Biochemist: A leucine on one of the target's helices lies against both helices of our minibinder. The target is an SCP2 sterol-binding domain-containing protein from Acidimicrobiia.

Target sequence: MPKYLSEEWLDLHQELGSRLPEVEGVTAVVEQVVPGSPEGEVRYAVSYRDGQVVAATPGAADDPDVSLTTKYVDAVKLLNGDLDANAEFMSGRMKVAGSTGKLLGVLALQKTPGYEAFRKELAEATEV

Starting binder: SLISVVLEFVEEIEEAGFSERDEFALMFEILRVLERFQKNGEDDEERFRRRLRRIFERFLRRRR

Folding the sequences together gives this model.
Amino acid sequence: MPKYLSEEWLDLHQELGSRLPEVEGVTAVVEQVVPGSPEGEVRYAVSYRDGQVVAATPGAADDPDVSLTTKYVDAVKLLNGDLDANAEFMSGRMKVAGSTGKLLGVLALQKTPGYEAFRKELAEATEV
Amino acid sequence: SLISVVLEFVEEIEEAGFSERDEFALMFEILRVLERFQKNGEDDEERFRRRLRRIFERFLRRRR
């Protein structure tokens, strides 16, 4: 099983995410910043085109639509479905920079049954 | 899809010029309604649009 936040994990994220149902208009580059991991601060980018993951790449995004900062312990809970992303935003524990509109589209995608199935499959294949 | 309705409002939100705080609050209200519709198995786009319209108009009024 790939280690969470590893390049192998990103390959799995991209593979599974490429099979998401198409959702027209959800197109964005989302940078994820994860401080406090066992490897320190980790950055990666997930690129969506019409609701499908077309790339999941290590490192900082060059020009992301939105950048999300989430502490490692919270990111693990989000992956496992143990934490509500809306509550994290309302509490200020997840920092947001960039387009709130693009973020809204991506978060709406994450509420779909197809995305939930993808999240569960990814989490089950992930070593934390 | 319900998400296509959400995307219609994204454009209106960006054009309306809300403060950052009001944009986040509006976004979270929209997401709460979406979650409710999906949990109930409701997919009526027009009803969803009407609900979001009422929320959006409430935020417009308070912007003043």

How do they fit together?

Structural biologist: That leucine is L104, touched by V6 and V10 from the binder's first helix and M27, I30 and L31 from its second. Around it, the binder meets the target's V23 to V26 loop and the stretch from T100 to T112. All structures and changes in binding here come from computation, with nothing measured. Each step makes one swap in the incumbent, the best binder so far.

Biochemist: What does L7F do?

Structural biologist: It is predicted to destabilize the complex. L7 rests on the target's G25 and V26, whereas the phenylalanine variant cannot be placed reliably. A rigid ring may be too bulky against that loop.

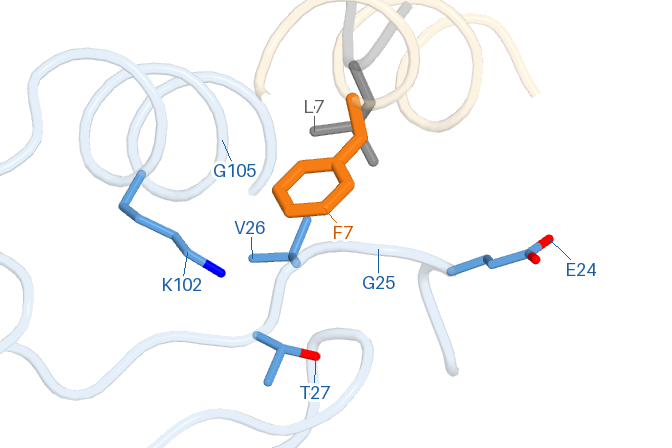
L7F near target G25 and V26, with the old side chain gray, the new one orange and target residues blue. Throughout, dashed lines are the polar contacts of just the one model drawn; a bond that most other predictions lack is treated as absent in the text.

Biochemist: And I3D, near the start of that helix?

Structural biologist: Predicted affinity decreases sharply. I3 lies against target V23, A108 and T112. The variant's pose is uncertain, but a carboxylate would probably shed water on this largely nonpolar patch with little in return.

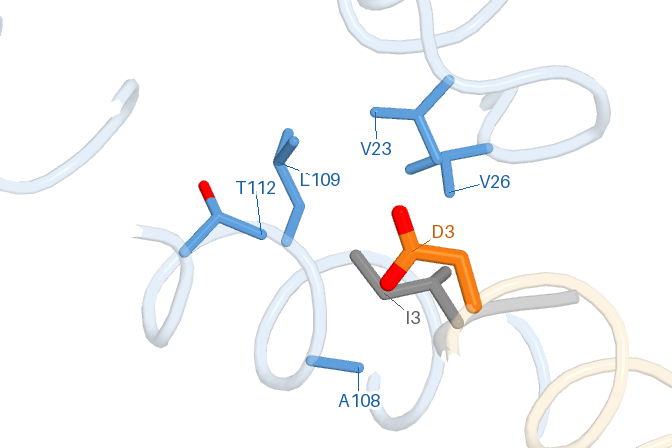
I3D, laid onto the earlier design's pose, near target V23, A108 and T112.

Biochemist: What about V10A?

Structural biologist: Computed binding goes up greatly, making this the incumbent. Alanine touches target G101 and L104, as valine does. Binder I3 loses target T112 and binder F24 loses target T100, but binder E14 now meets G101 and hydrogen bonds to its backbone and to target S99. I infer that the smaller side chain lets the helix settle closer over the glycine.

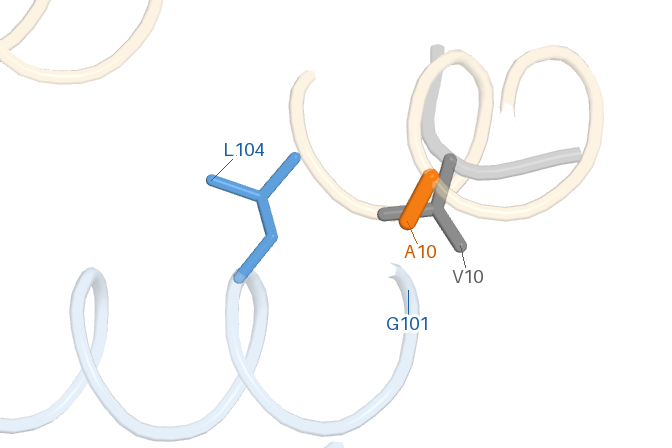
V10A beside target G101 and L104.

Biochemist: With alanine in place, how does I3H fare?

Structural biologist: It is predicted to be very harmful. Histidine keeps isoleucine's contacts with target V23 and A108, reaches T112 and hydrogen bonds to the A108 backbone. That bond apparently cannot pay for fitting a polar ring here.

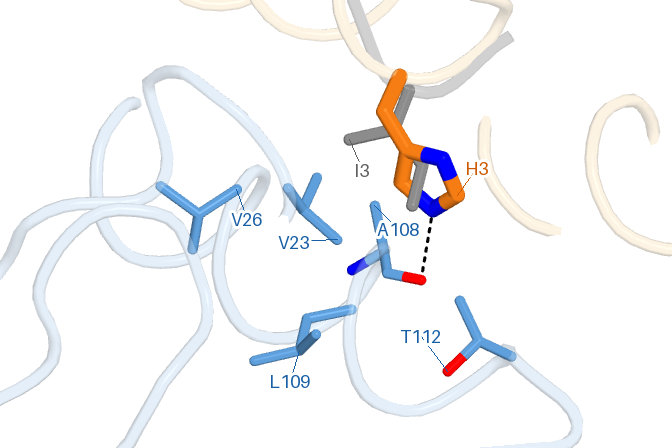
I3H among target V23, A108 and T112.

Biochemist: What happens with F24V, on the binder's second helix?

Structural biologist: Predicted affinity decreases. The phenylalanine touches V96 on a target strand, while valine meets target F89 instead and nearby contacts shuffle. Valine's shortness or its poor fit to helices could be responsible, but the contacts don't settle it.

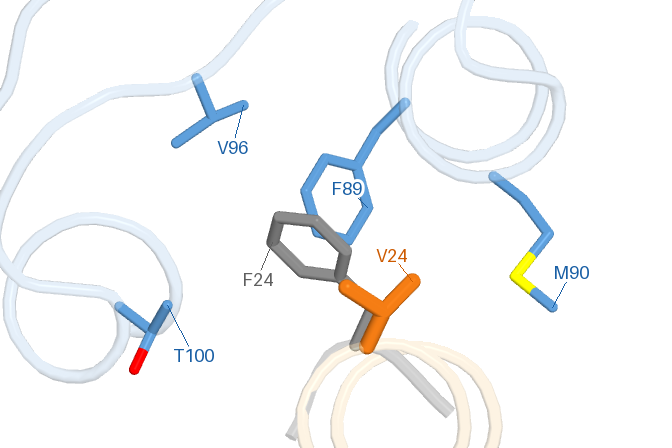
F24V near target F89 and V96.

Biochemist: And L31R?

Structural biologist: That swap is predicted to destabilize the complex severely. Leucine nestles among target L104, L107 and A108. Arginine abandons all three, hydrogen bonds to target N86 and brings its positive charge close to target K111. Lost hydrophobic packing and charge repulsion probably both contribute.

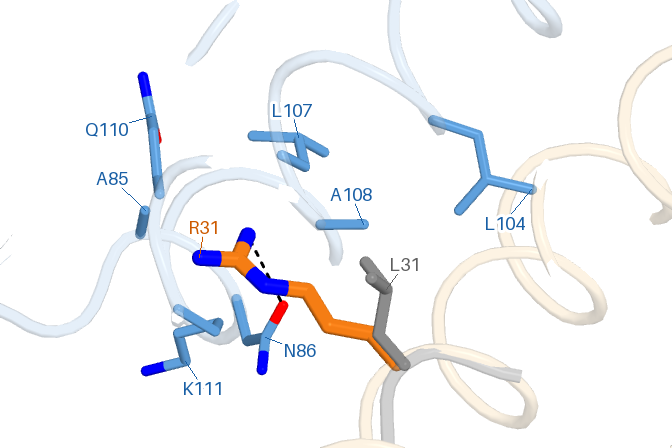
L31R with target N86, L104, L107, A108 and K111.

Biochemist: What does A10I give?

Structural biologist: Computed binding goes down steeply. Isoleucine still touches target G101 and L104, but binder E14 loses its hold on S99 and G101. The branched side chain seems to prop the helix away, as the original valine may do.

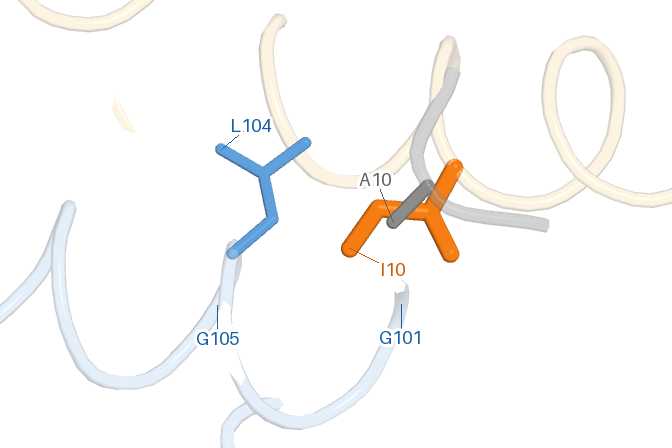
A10I beside target G101, L104 and G105.

Biochemist: How about I3L?

Structural biologist: Predicted affinity decreases greatly. Leucine retains target V23 and A108 and adds L109, while binder F28 loses target N86 and a few other contacts form. These changes don't explain so large a drop, though leucine's different branching may fit badly.

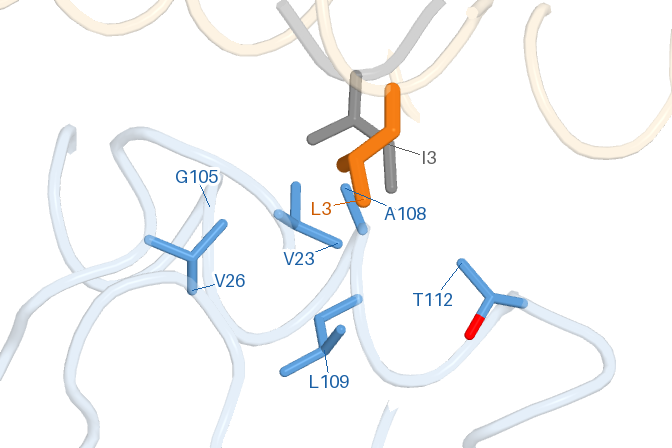
I3L among target V23, A108 and L109.

Biochemist: And F24H?

Structural biologist: It is predicted to be harmless, with no real gain, so the incumbent stays. Histidine trades target V96 for F89, just as valine does, so losing V96 cannot by itself explain valine's cost.

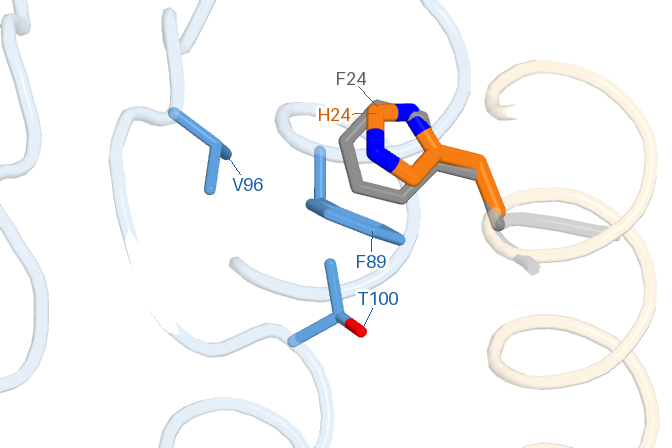
F24H near target F89 and V96.

Biochemist: What comes of E14H?

Structural biologist: Computed binding goes down. Glutamate hydrogen bonds to target S99 and the G101 backbone, while histidine makes no lasting contact. Losing those bonds may matter, although this swap cannot separate that from a cost of histidine itself.

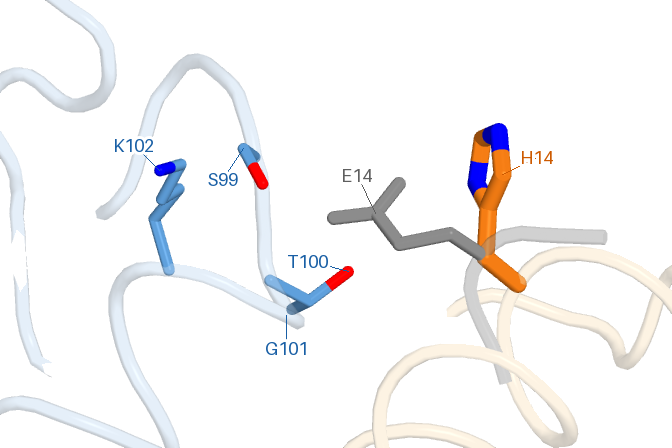
E14H near target S99 and G101.

Biochemist: What about I3M?

Structural biologist: Predicted affinity is essentially unchanged, and isoleucine stays. Methionine keeps target V23 and A108 and adds L109 and T112. Since it also reaches L109, that contact is unlikely to be leucine's problem. A flexible chain may adapt where a forked one cannot.

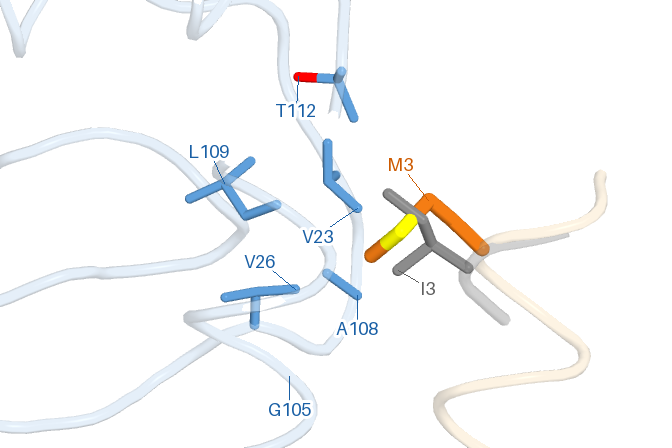
I3M among target V23, A108, L109 and T112.

Biochemist: And Q38I?

Structural biologist: It is predicted to stabilize the complex and joins V10A in the incumbent. Glutamine only grazes target K111, whereas isoleucine sits against both K111 and P113, and binder I3 regains target T112. The lysine's carbon chain and the proline ring offer a nonpolar surface that plausibly suits isoleucine better.

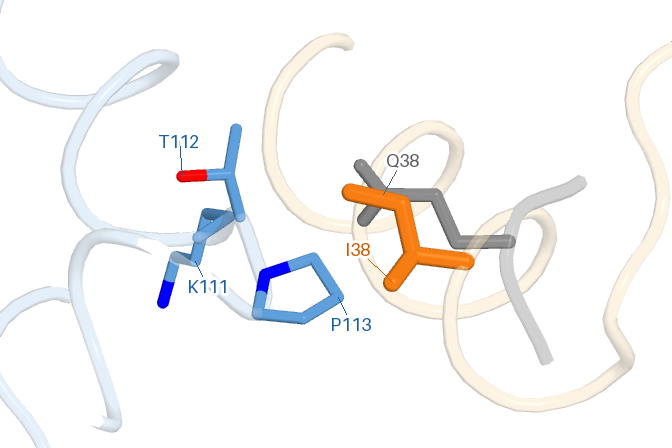
Q38I beside target K111, T112 and P113.

Biochemist: On that background, what does I3V do?

Structural biologist: Computed binding holds steady, so the incumbent stands. Valine keeps target V23 and A108 but lets go of T112, which therefore looks dispensable. Valine shares isoleucine's branch next to the backbone, which may preserve the fit.

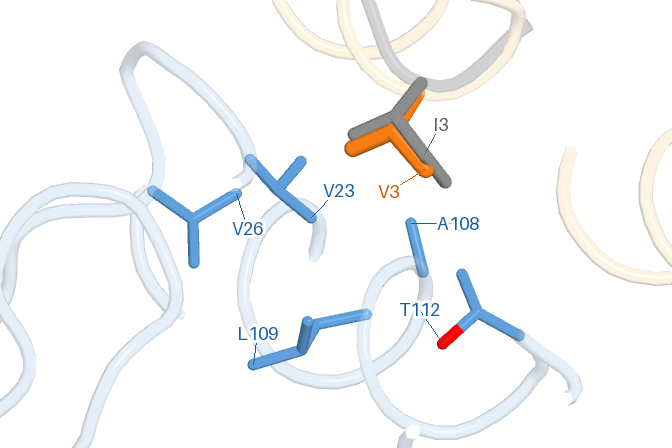
I3V among target V23, A108 and T112.

Biochemist: How does E14D compare?

Structural biologist: It is predicted to be harmless but no better, and glutamate stays. Aspartate keeps the hydrogen bonds to target S99 and the G101 backbone and adds one to the T100 backbone. Either carboxylate seems able to cap the exposed amides where this target helix begins.

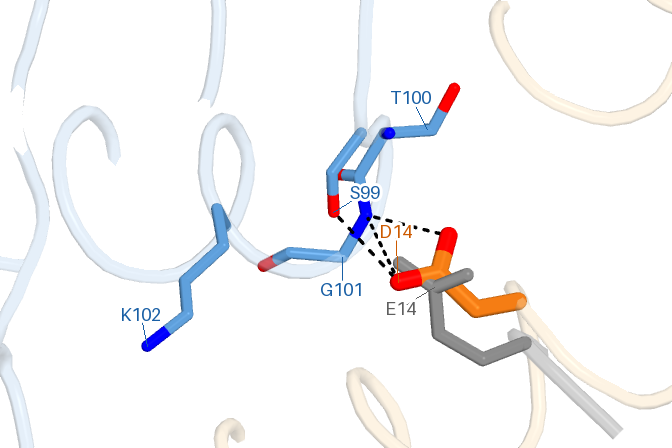
E14D near target S99, T100 and G101.

Biochemist: And S1G?

Structural biologist: Predicted affinity hardly moves, leaving the incumbent in place. Neither residue keeps up any contact with the target from this end of the binder.

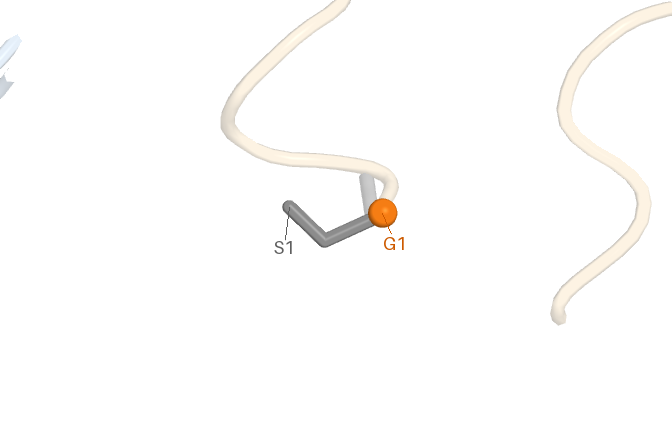
S1G, with no target residue close enough to be drawn.

Biochemist: What about F24L?

Structural biologist: The swap is predicted to be neutral and is not carried forward. Leucine gives up target V96 and only brushes M90. Evidently neither an aromatic ring nor close packing is required at this position.

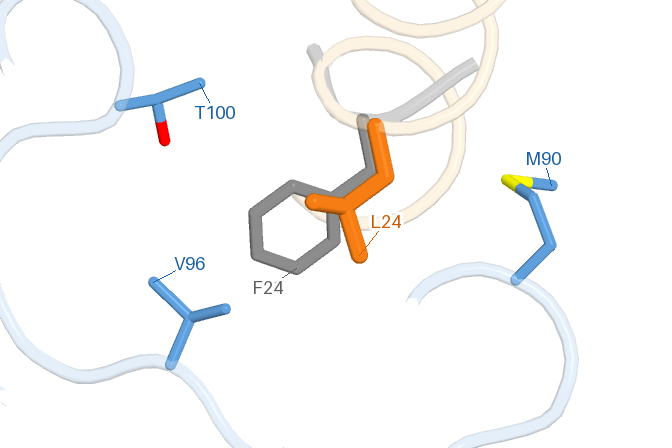
F24L near target M90 and V96.

Biochemist: What follows from A10M?

Structural biologist: It is predicted to destabilize the complex strongly. Methionine touches target G101 but loses alanine's contact with L104. Even an unbranched chain appears too large, so size looks like the common problem for valine, isoleucine and methionine.

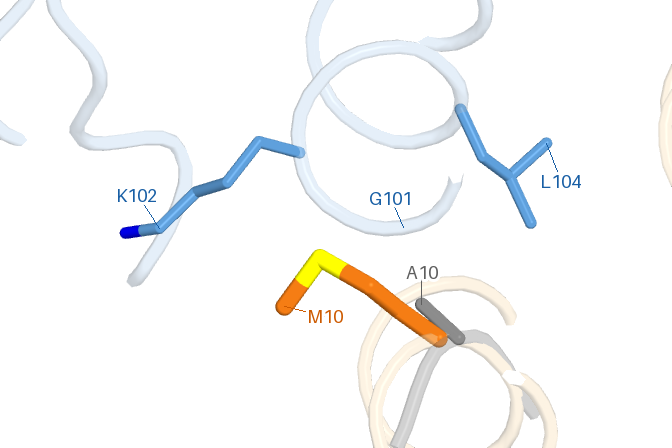
A10M beside target G101, K102 and L104.

Biochemist: And the binder's E23A?

Structural biologist: Computed binding stays about level, and the incumbent is retained. Alanine still touches target T100 but cannot make glutamate's hydrogen bond to it. That bond seems to add little, perhaps because water serves as well.

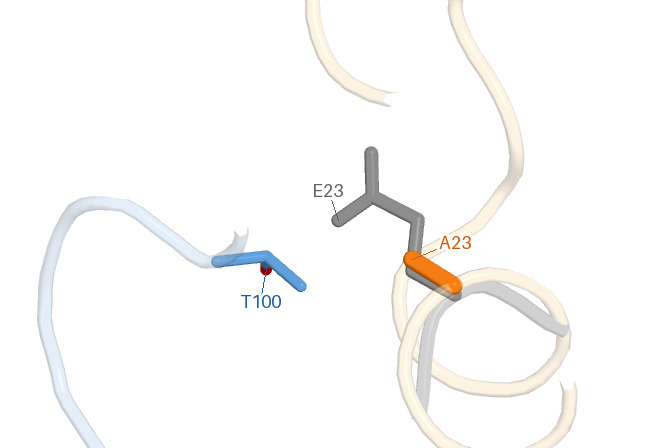
E23A beside target T100.

Biochemist: What does E14R do?

Structural biologist: Predicted affinity is about the same, so glutamate remains. Arginine makes no persistent contact, forfeiting target S99 and G101, and binder A10 loses target L104. The glutamate's hydrogen bonds are thus not essential. Their loss alone cannot explain histidine's penalty, and the benefit of V10A may owe more to fit than to those bonds.

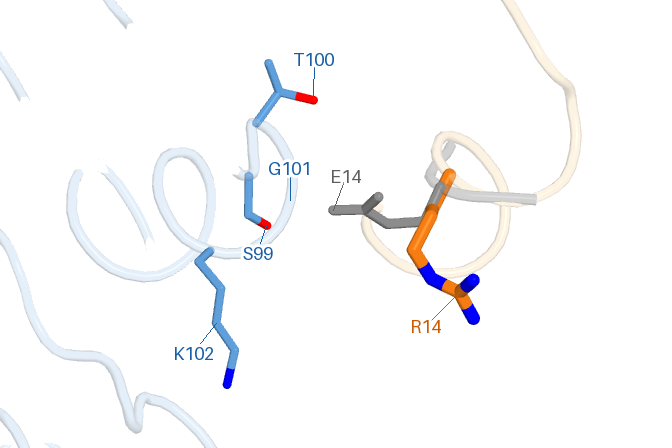
E14R near target S99 and G101.

Biochemist: Which design comes out best?

Structural biologist: V10A/Q38I, with a confidently modelled interface and predicted affinity far above that of the start.

Its sequence: SLISVVLEFAEEIEEAGFSERDEFALMFEILRVLERFIKNGEDDEERFRRRLRRIFERFLRRRR

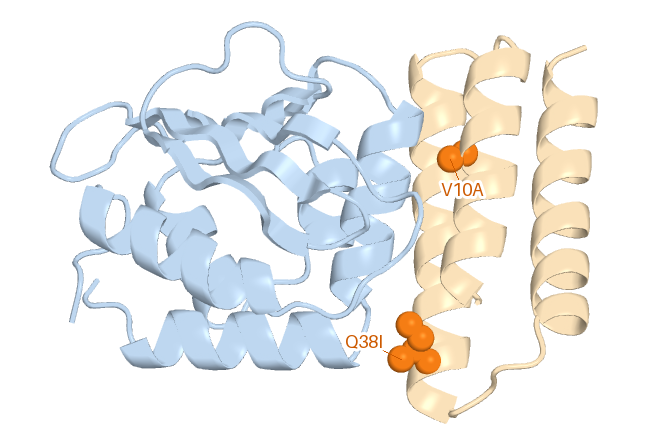
The whole final complex, target pale blue and binder pale orange, with the V10A/Q38I side chains as orange spheres.

Biochemist: So what does this target want from a binder?

Structural biologist: The predictions favor a close, mostly nonpolar fit around the target's L104. Binder position 10, facing G101, does best with a small residue, alanine, and larger ones are costly. Position 31 favors leucine over arginine against target L104, L107 and A108. Binder V6, M27, I30 and L34 complete that surface, and binder E35 forms a salt bridge with target K111, though none of these is varied here.

At one end, position 3 needs a nonpolar side chain of suitable shape against target V23 and A108: isoleucine, valine or methionine, but not leucine, histidine or aspartate. Position 7 prefers leucine to phenylalanine. At the other end, position 38 favors isoleucine over glutamine against target K111 and P113.

Binder positions 1, 14, 23 and 24 are more forgiving, apart from histidine at 14 and valine at 24. Above all, the predictions argue against crowding the target's G101 and against trading nonpolar packing for a charge or a lone hydrogen bond.